The target is a KTSC domain-containing protein from Pedobacter.

Target sequence: MPSTAIAKIAYDKENEILMIEFQSGKIYYYMDVPEGVYLTLKTTRSKGGYFNKYIKGNYEFEELNLQ

Starting antibody Fv, with heavy (HC) and light (LC) chains each numbered sequentially: VH: EVQLVQSGAEVKKPGSSVKVSCKASGGTLSSYTVSWVRQAPGQGLEWMGGILVKFDVANYAQKFQGRVTITADESTSTAYMELSSLRSEDTAVYYCARLKVGGDDGGSWGQGTLVTVSS VL: NFMLTQPHSVSESPGKTVTISCTRSSGSIEDGYLYWYQQRPGSAPTTVIYRGTDRASGVPDRFSGSIDSSSNSASLTISGLKTEDEADYYCQSSGLTFLYAVFGGGTKLTVL

Predicted complex (target, then binder):
């Protein structure tokens, strides 16, 4: 349930990579994310809602499993 | 062309630690991953871990989890690998490599650092 | 996780063609970015192929990489073999961020 609750956001402008760490501890890297999408996510009050609508399923991604 | 310059060879005793540096010259580590790979005498290449420098996120091969720490200093364009609790089987040449996220090029390799662990 | 298996050694005569295989044990060969490295004795590795098929800068076009999903493998093909091609060759699979990697065991190429 809280798997879409976001704990941390970072962005690499040069590579257009959006990093999202969820409250679950899972870390995802989303590729080819325009800076405008990052800036909107960063400033919105409903980050999980924005993620589900505009990011989830819209970008190639890689999940990092820290063991 | 970027050049990765590693610190010099080291001789260590079992149970100690070693810290190898990798400095980028003529380029940056920002927006790259620095990977650490070792090669024991007569053996193949073995991935140890890497750090995505911009995000300060490191990940390690399970074999080295708990013994290896990889860090980077973006301001000096230098990455570091520290391996603790050294054993004789840790004798190897340790390489760093700089890899562009997304795989846009073939990356660059450092010259290697020989670490010898002997009693 | 998975392993990448390469033949221990291959040999062929100058001017001929050799293919070095790299087979993934579980999951799809297409689930990562596939690299090939050349390592001459006493030297650091250098990249020959990245992203499965792309030649690194300065690499002759007689080197080519390919992916075969049906056999779950990658191949490095070297045509017009030269004695200078004698080296160890390693495949590697990584994710887009390179925060994991798996190397094959390496293949010693002898040019006779």
């Amino acid at each position: 349930m809280p798997s879409t609750a976001i704990a941390k956001i970072a962005y690499d402008k040069e590579n257009e990579i959006l990093m999202i760490e969820f409250q679950s501890g899972k870390i995802y890297y989303y590729m080819d994310v325009p800076e405008g999408v990052y800036l909107t996510l960063k400033t919105t009050r409903s980050k999980g809602g924005y993620f589900n609508k505009y990011i989830k399923g819209n970008y190639e991604f890689e999940e990092l499993n820290l063991q | 062309e970027v050049q990765l310059v590693q610190s010099g060879a080291e001789v260590k005793k079992p149970g100690s630690s070693v810290k190898v540096s990798c400095k980028a010259s003529g380029g940056t580590l920002s927006s790259y991953t620095v990977s650490w790979v070792r090669q024991a005498p007569g053996q193949g290449l073995e991935w140890m871990g890497g750090i995505l420098v911009k995000f300060d996120v490191a990940n390690y091969a399970q074999k080295f989890q708990g013994r290896v720490t990889i860090t980077a200093d973006e301001s000096t364009s230098t990455a570091y690998m520290e391996l603790s609790s050294l054993r004789s089987e840790d004798t190897a040449v340790y390489y760093c490599a700089r890899l562009k996220v997304g795989g846009d090029d073939g990356g660059s390799w450092g010259q290697g650092t020989l670490v010898t662990v002997s009693s | 996780n998975f392993m990448l298996t390469q033949p221990h050694s291959v040999s062929e005569s100058p001017g001929k063609t050799v293919t070095i295989s790299c087979t993934r044990s579980s999951g799809s060969i297409e689930d990562g970015y596939l690299y090939w490295y050349q390592q001459r004795p006493g030297s650091a590795p250098t990249t020959v192929i990245y992203r499965g098929t792309d030649r690194a800068s300065g690499v002759p076009d007689r080197f080519s990489g390919s992916i075969d999903s049906s056999s779950n493998s990658a191949s490095l093909t070297i045509s017009g073999l030269k004695t200078e091609d004698e080296a160890d060759y390693y495949c590697q699979s990584s994710g887009l961020t390179f925060l994991y990697a798996v190397f094959g065991g390496g293949t010693k190429l002898t040019v006779l």

All structures and changes in binding described here are computational predictions, not measurements.

## Trial 1

HC F55, in CDR-H2, lies against target A10, Y11, D12, I17, M19 and Y29. What does adding a hydroxyl through HC F55->Y do?

Prediction: The variant ranks lower, and the start remains the working design. No reliable binding arrangement emerges, but this largely nonpolar patch may have little room for a hydroxyl.

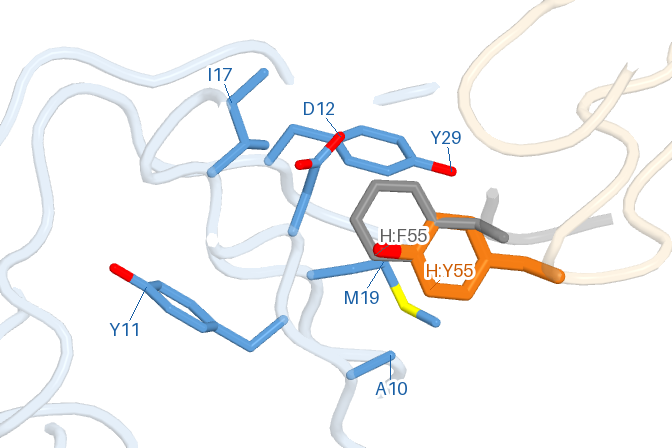
HC F55->Y, with the old side chain gray, the new one orange, and target residues including A10, M19 and Y29 blue. Here and below, any dashes link polar atoms that lie close in one sampled model; some don't hold up in repeat predictions, and the text doesn't count them.

## Trial 2

HC V101, in CDR-H3, touches target I17. How does HC V101->P fare?

Prediction: It is predicted to improve binding greatly and joins the working design. Proline also touches I17, so the contacts do not explain the gain. Its ring may hold the loop in a shape suited to the target.

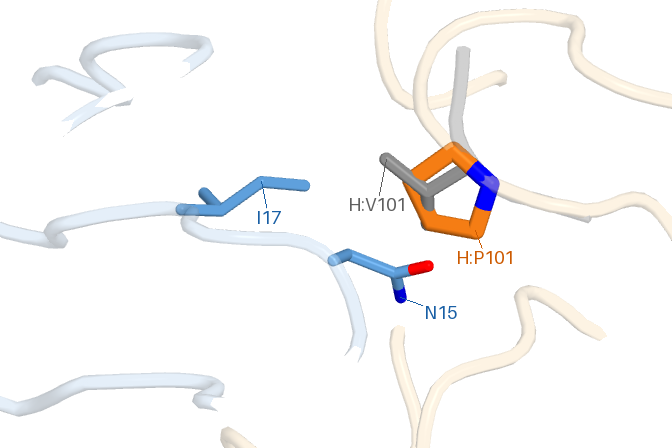
HC V101->P beside target N15 and I17.

## Trial 3

HC K100 forms a salt bridge with target E14 and a hydrogen bond with N15. LC T97, in CDR-L3, touches target Y29 and makes backbone and side-chain hydrogen bonds to E62. What follows from HC K100->H/LC T97->E?

Prediction: The pair ranks far lower, with no dependable model of the complex. Mostly neutral histidine probably gives up the salt bridge, while glutamate could repel target E62.

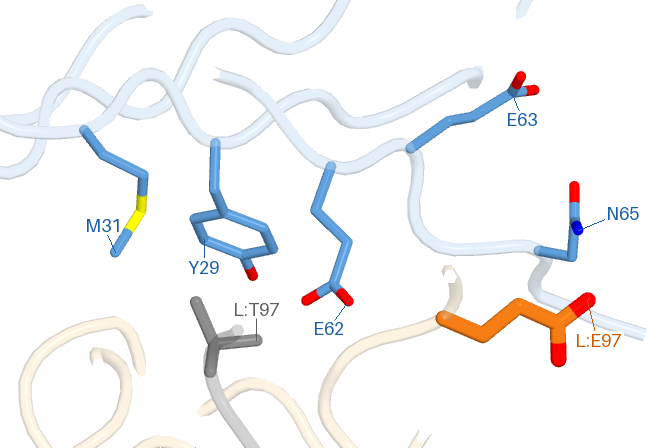
LC T97->E overlaid on the earlier design's pose, near target Y29, M31 and E62.

## Trial 4

HC S31, in CDR-H1, hydrogen bonds to target D12, touches E14 and has a backbone hydrogen bond with N15. LC T97 bonds to target E62. What about HC S31->D/LC T97->S?

Prediction: This is a far poorer predicted binder. LC S97 keeps threonine's contacts, but HC D31 brings negative charge close to target D12 and E14, making repulsion the likely problem. HC K54 gains a salt bridge to D12, while HC K100 loses its bond to N15.

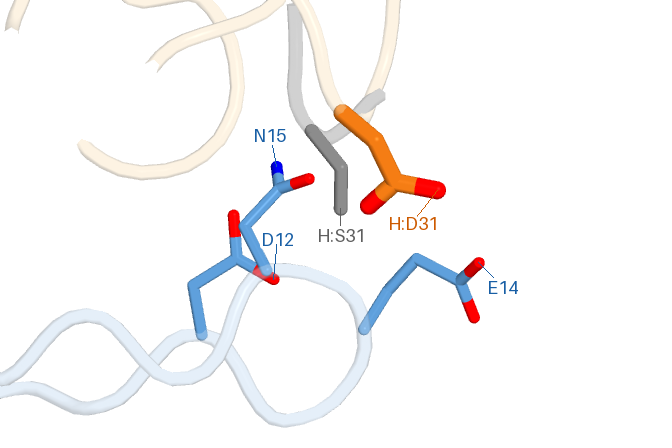
HC S31->D beside target D12, E14 and N15.

## Trial 5

HC F55 covers the patch around target M19. LC L96 rests against target M31, E60 and E62, with a backbone hydrogen bond to E62. How does HC F55->H/LC L96->I compare?

Prediction: It underperforms badly in silico. Histidine loses target Y11 and I17, and isoleucine loses E60. Thinner packing at either site could be responsible.

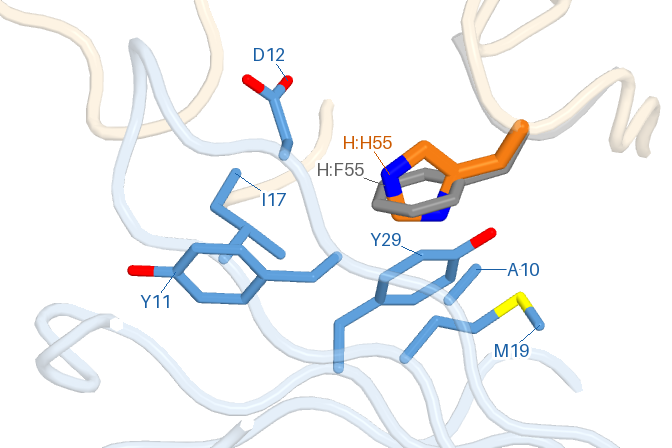
HC F55->H with target A10, Y11, D12, I17, M19 and Y29.

## Trial 6

HC S31 hydrogen bonds to target D12, and HC N59 touches target L64. What is expected of HC S31->A/HC N59->W?

Prediction: The mutations are predicted to impair binding severely, and the antibody's placement is uncertain. Alanine removes a hydrogen-bonding hydroxyl and tryptophan may be too bulky, but their effects cannot be separated.

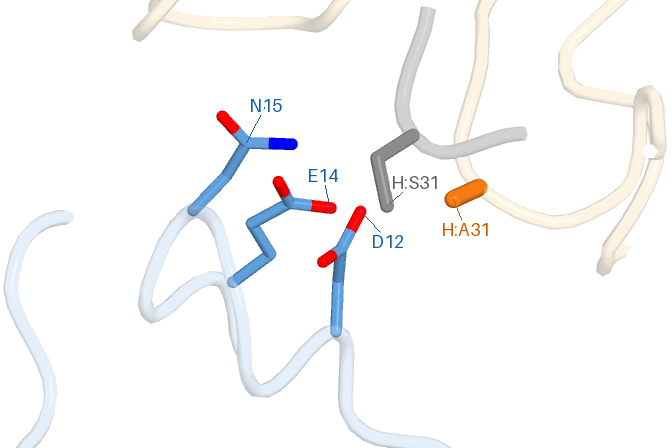
HC S31->A near target D12, E14 and N15.

## Trial 7

LC G95 and LC Y100 only graze target E62. What happens with LC G95->A/LC Y100->A?

Prediction: The variant ranks lower. LC A95 still grazes target E62, and LC A100 brushes Q67. LC T97 gains packing against E62, but HC S31 loses its hydrogen bond to D12, suggesting a shift in how the antibody sits.

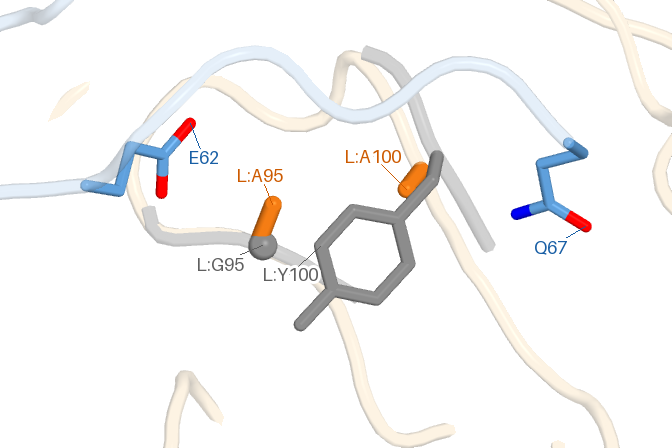
LC G95->A/LC Y100->A with target E62 and Q67.

## Trial 8

LC L96 and LC T97 both hydrogen bond to target E62 and between them touch Y29, M31 and E60. Where does LC L96->W/LC T97->N rank?

Prediction: It ranks far lower, and no trustworthy complex is obtained. The large indole or the loss of threonine's branched shape may disturb the loop's fit against the target strand carrying E62.

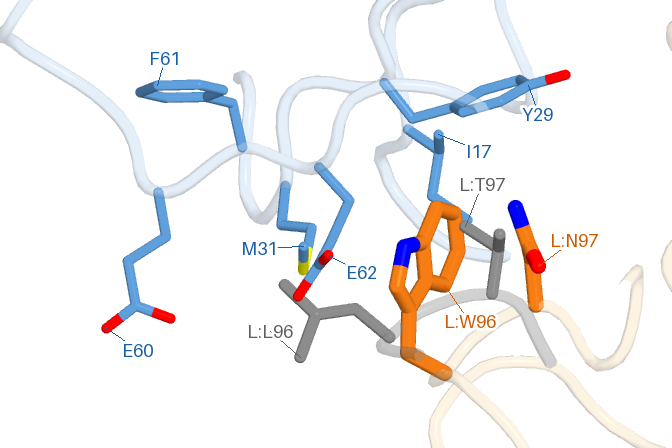
LC L96->W/LC T97->N near target Y29, M31, E60 and E62.

## Trial 9

HC F55 spans the patch around target M19, while LC L96 meets target M31, E60 and E62. What does HC F55->V/LC L96->Y do?

Prediction: It yields a poorer predicted binder. Valine retains only target A10, M19 and Y29. Tyrosine lies against target I17 and M31, giving up E60, E62 and the backbone hydrogen bond. Losses at both sites plausibly contribute.

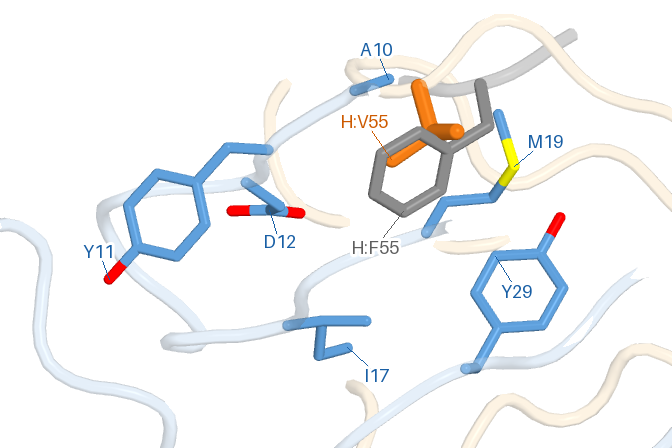
HC F55->V with target residues including A10, M19 and Y29.

## Trial 10

HC P101 sits against target I17. What is the effect of an aromatic ring here, HC P101->Y?

Prediction: The mutation is predicted to impair binding sharply, leaving no well-defined complex. Tyrosine may be too large for a site that accommodates valine and proline, and it removes proline's backbone constraint.

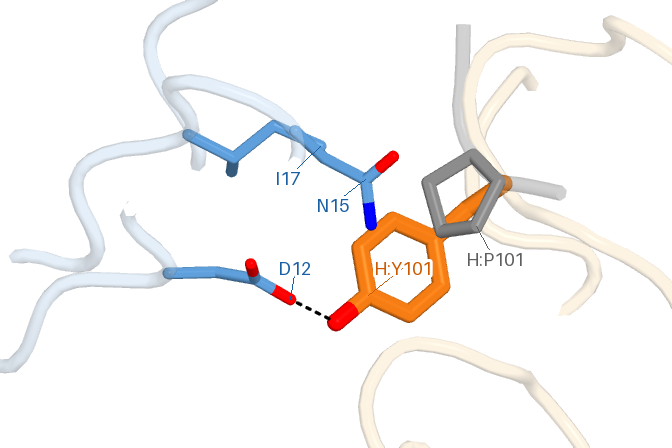
HC P101->Y beside target D12, N15 and I17.

## Trial 11

HC D104 makes no consistent target contact, and LC Y100 just brushes target E62. How does HC D104->R/LC Y100->N fare?

Prediction: It outperforms the working design in silico, and both mutations are carried forward. HC R104 forms a salt bridge with target D32, framework residue HC Q65 now touches target Q67, and LC N100 has no lasting contact. The new charge pair is the likeliest reason, although neither mutation is tested alone.

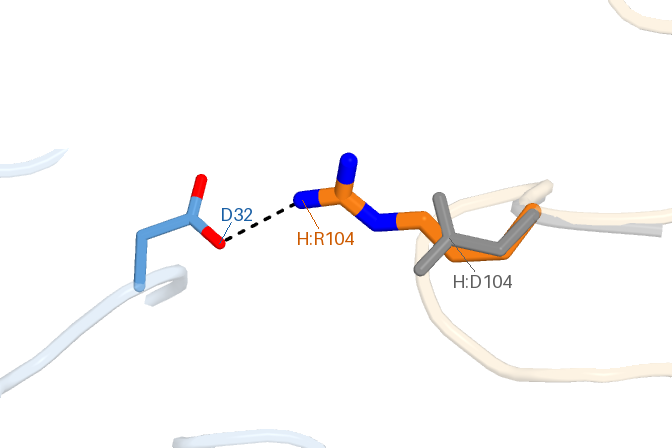
HC D104->R beside target D32.

## Trial 12

LC G95 makes only glancing contact with target E62. What comes of LC G95->V?

Prediction: The variant ranks far lower, even though valine packs against target E62 and HC R104 gains a hydrogen bond to the backbone of target N15. These contacts do not explain the drop. The loop may need glycine's small size or backbone freedom, which would also fit trial 7.

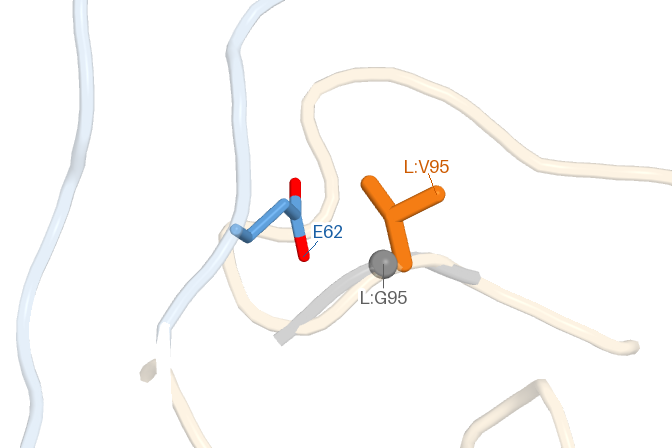
LC G95->V beside target E62.

## Trial 13

HC L52 touches target Y29, part of the patch under HC F55. What results from HC L52->V/HC F55->M?

Prediction: A much poorer predicted binder results. Valine no longer reliably reaches the target, and methionine loses target I17 and M19. HC N59 also parts from target L64, and LC L96 from E60. The slimmer side chains probably leave this surface underfilled.

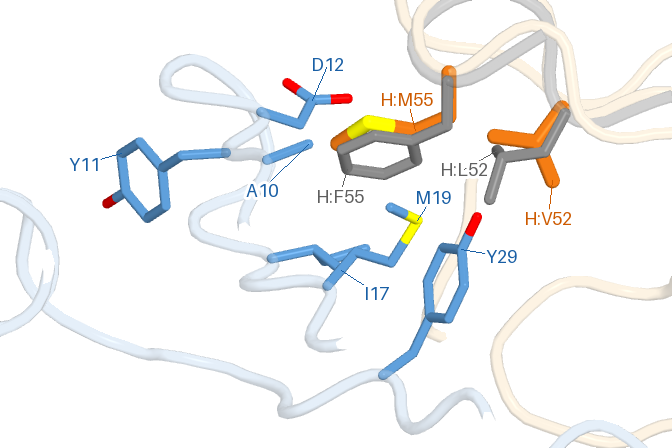
HC L52->V/HC F55->M with target residues including I17, M19 and Y29.

## Trial 14

HC R104 pairs with target D32, and LC L96 contacts target M31, E60 and E62. How does HC R104->K/LC L96->I compare?

Prediction: It underperforms by a wide margin in silico. Lysine keeps the charge but only skims target N15 and D32, with no salt bridge, and isoleucine again loses E60. Arginine's reach and leucine's shape may both matter.

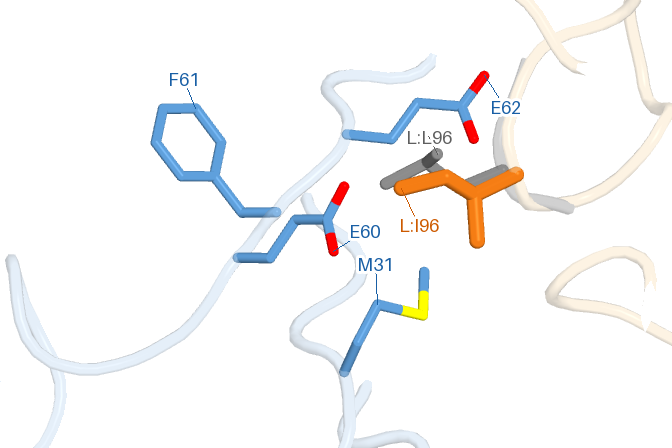
LC L96->I near target M31, E60, F61 and E62.

## Trial 15

HC S31 now hydrogen bonds to both target D12 and E14, alongside its backbone bond with N15. What does HC S31->V do?

Prediction: It is predicted to impair binding greatly. Valine touches both acids and keeps the backbone bond, but lacks the hydroxyl that bonds to them, which is the probable cause. HC K100 also loses its bond to target N15, and HC F55 loses I17. LC L96 trades target M31 for I17 and Y29, while LC Y33 picks up M31.

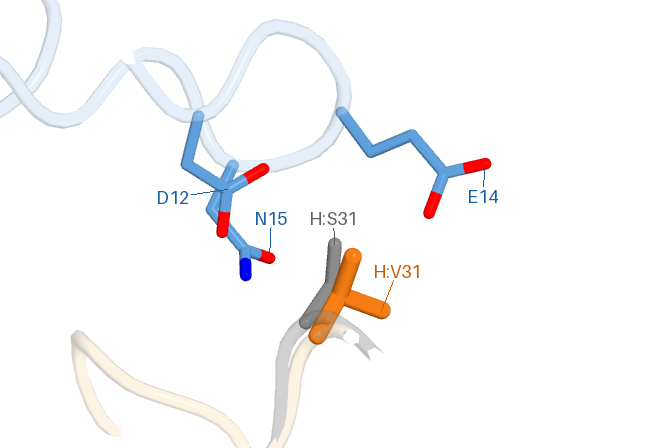
HC S31->V beside target D12, E14 and N15.

## Trial 16

HC L52 touches target Y29, and LC L99 touches target Y29 and L64. Where does HC L52->F/LC L99->V rank?

Prediction: It ranks higher and becomes the working design. HC F52 reaches target I17 as well as Y29, while LC V99 keeps only L64. HC V57 gains target I27, and HC P101 loses I17. The larger ring may fill the nonpolar surface better as valine makes room, though neither mutation can be credited alone.

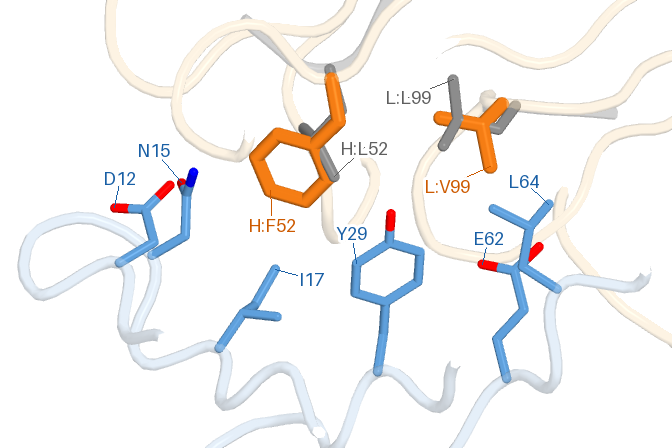
HC L52->F/LC L99->V with target residues including I17, Y29 and L64.

## Trial 17

HC S31 bonds to target D12, E14 and N15, and HC F55 covers the neighboring patch. What follows from HC S31->R/HC F55->W?

Prediction: The pair ranks far lower and cannot be placed on the target with confidence. Arginine's charge should suit the acids, so crowding at either site or the loss of serine's hydrogen bonds seems a likelier cause.

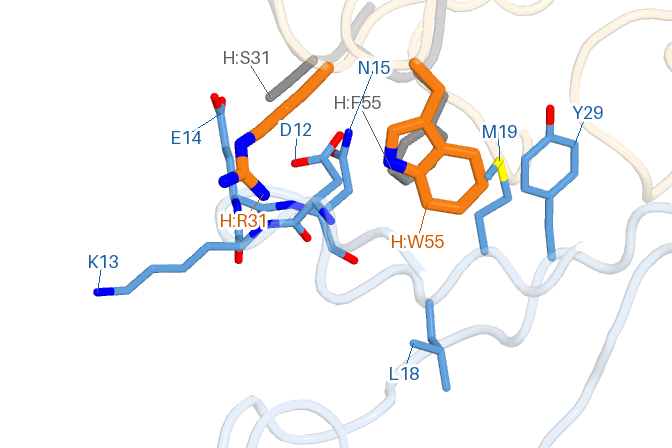
HC S31->R/HC F55->W overlaid on the earlier design's pose, near target D12, E14, M19 and Y29.

## Trial 18

With HC S31 bonded to target D12 and E14, and HC F55 against the patch around target M19, how does HC S31->L/HC F55->L fare?

Prediction: It is a far poorer predicted binder, with no reliable binding geometry. Leucine presumably replaces neither serine's hydrogen bonds nor phenylalanine's broad, flat face.

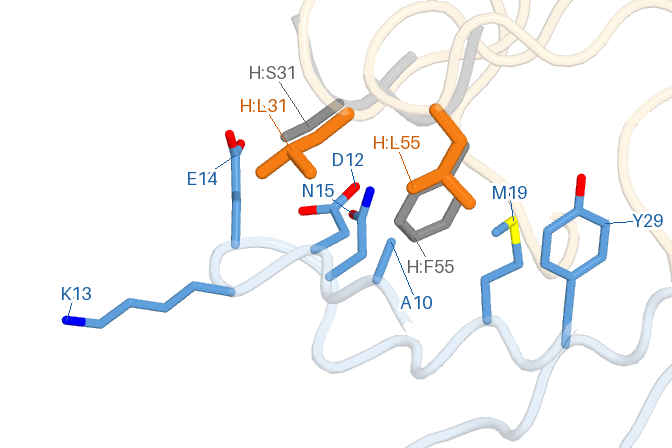
HC S31->L/HC F55->L overlaid on the earlier design's pose, near target D12, E14, M19 and Y29.

## What the target wants

The best design overall comes from trial 16 and ranks far higher than the start. It carries HC L52->F/HC V101->P/HC D104->R/LC L99->V/LC Y100->N.

Final sequence: VH: EVQLVQSGAEVKKPGSSVKVSCKASGGTLSSYTVSWVRQAPGQGLEWMGGIFVKFDVANYAQKFQGRVTITADESTSTAYMELSSLRSEDTAVYYCARLKPGGRDGGSWGQGTLVTVSS VL: NFMLTQPHSVSESPGKTVTISCTRSSGSIEDGYLYWYQQRPGSAPTTVIYRGTDRASGVPDRFSGSIDSSSNSASLTISGLKTEDEADYYCQSSGLTFVNAVFGGGTKLTVL

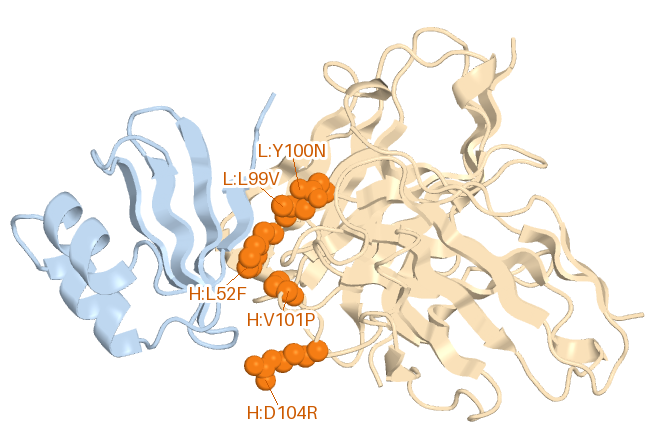
The final complex, with the target pale blue, the binder pale orange and the side chains that differ from the start as orange spheres.

The predictions favor hydrophobic packing on the target's strands around A10, I17, M19 and Y29. Phenylalanine at HC 55 covers this patch, and the best design adds another at HC 52, together with valine at LC 99. Nearby, leucine at LC 96 and threonine at LC 97 touch target M31 and hydrogen bond to E62, while LC V99 and HC N59 meet target L64.

At the target's acidic edge, they favor hydrogen-bond donors and well-placed positive charges: serine at HC 31 for D12 and E14, lysine at HC 100 for E14 and N15, and arginine at HC 104 for D32. Proline at HC 101 and glycine at LC 95 are also preferred, probably for loop shape.

The predictions disfavor placing acids beside target D12, E14 or E62, replacing HC S31 or HC F55, and adding bulk at HC 101 or LC 95. Single mutations support the preferences at HC 31, HC 55, HC 101 and LC 95. The others rest on paired mutations and modelled contacts, so they are less certain.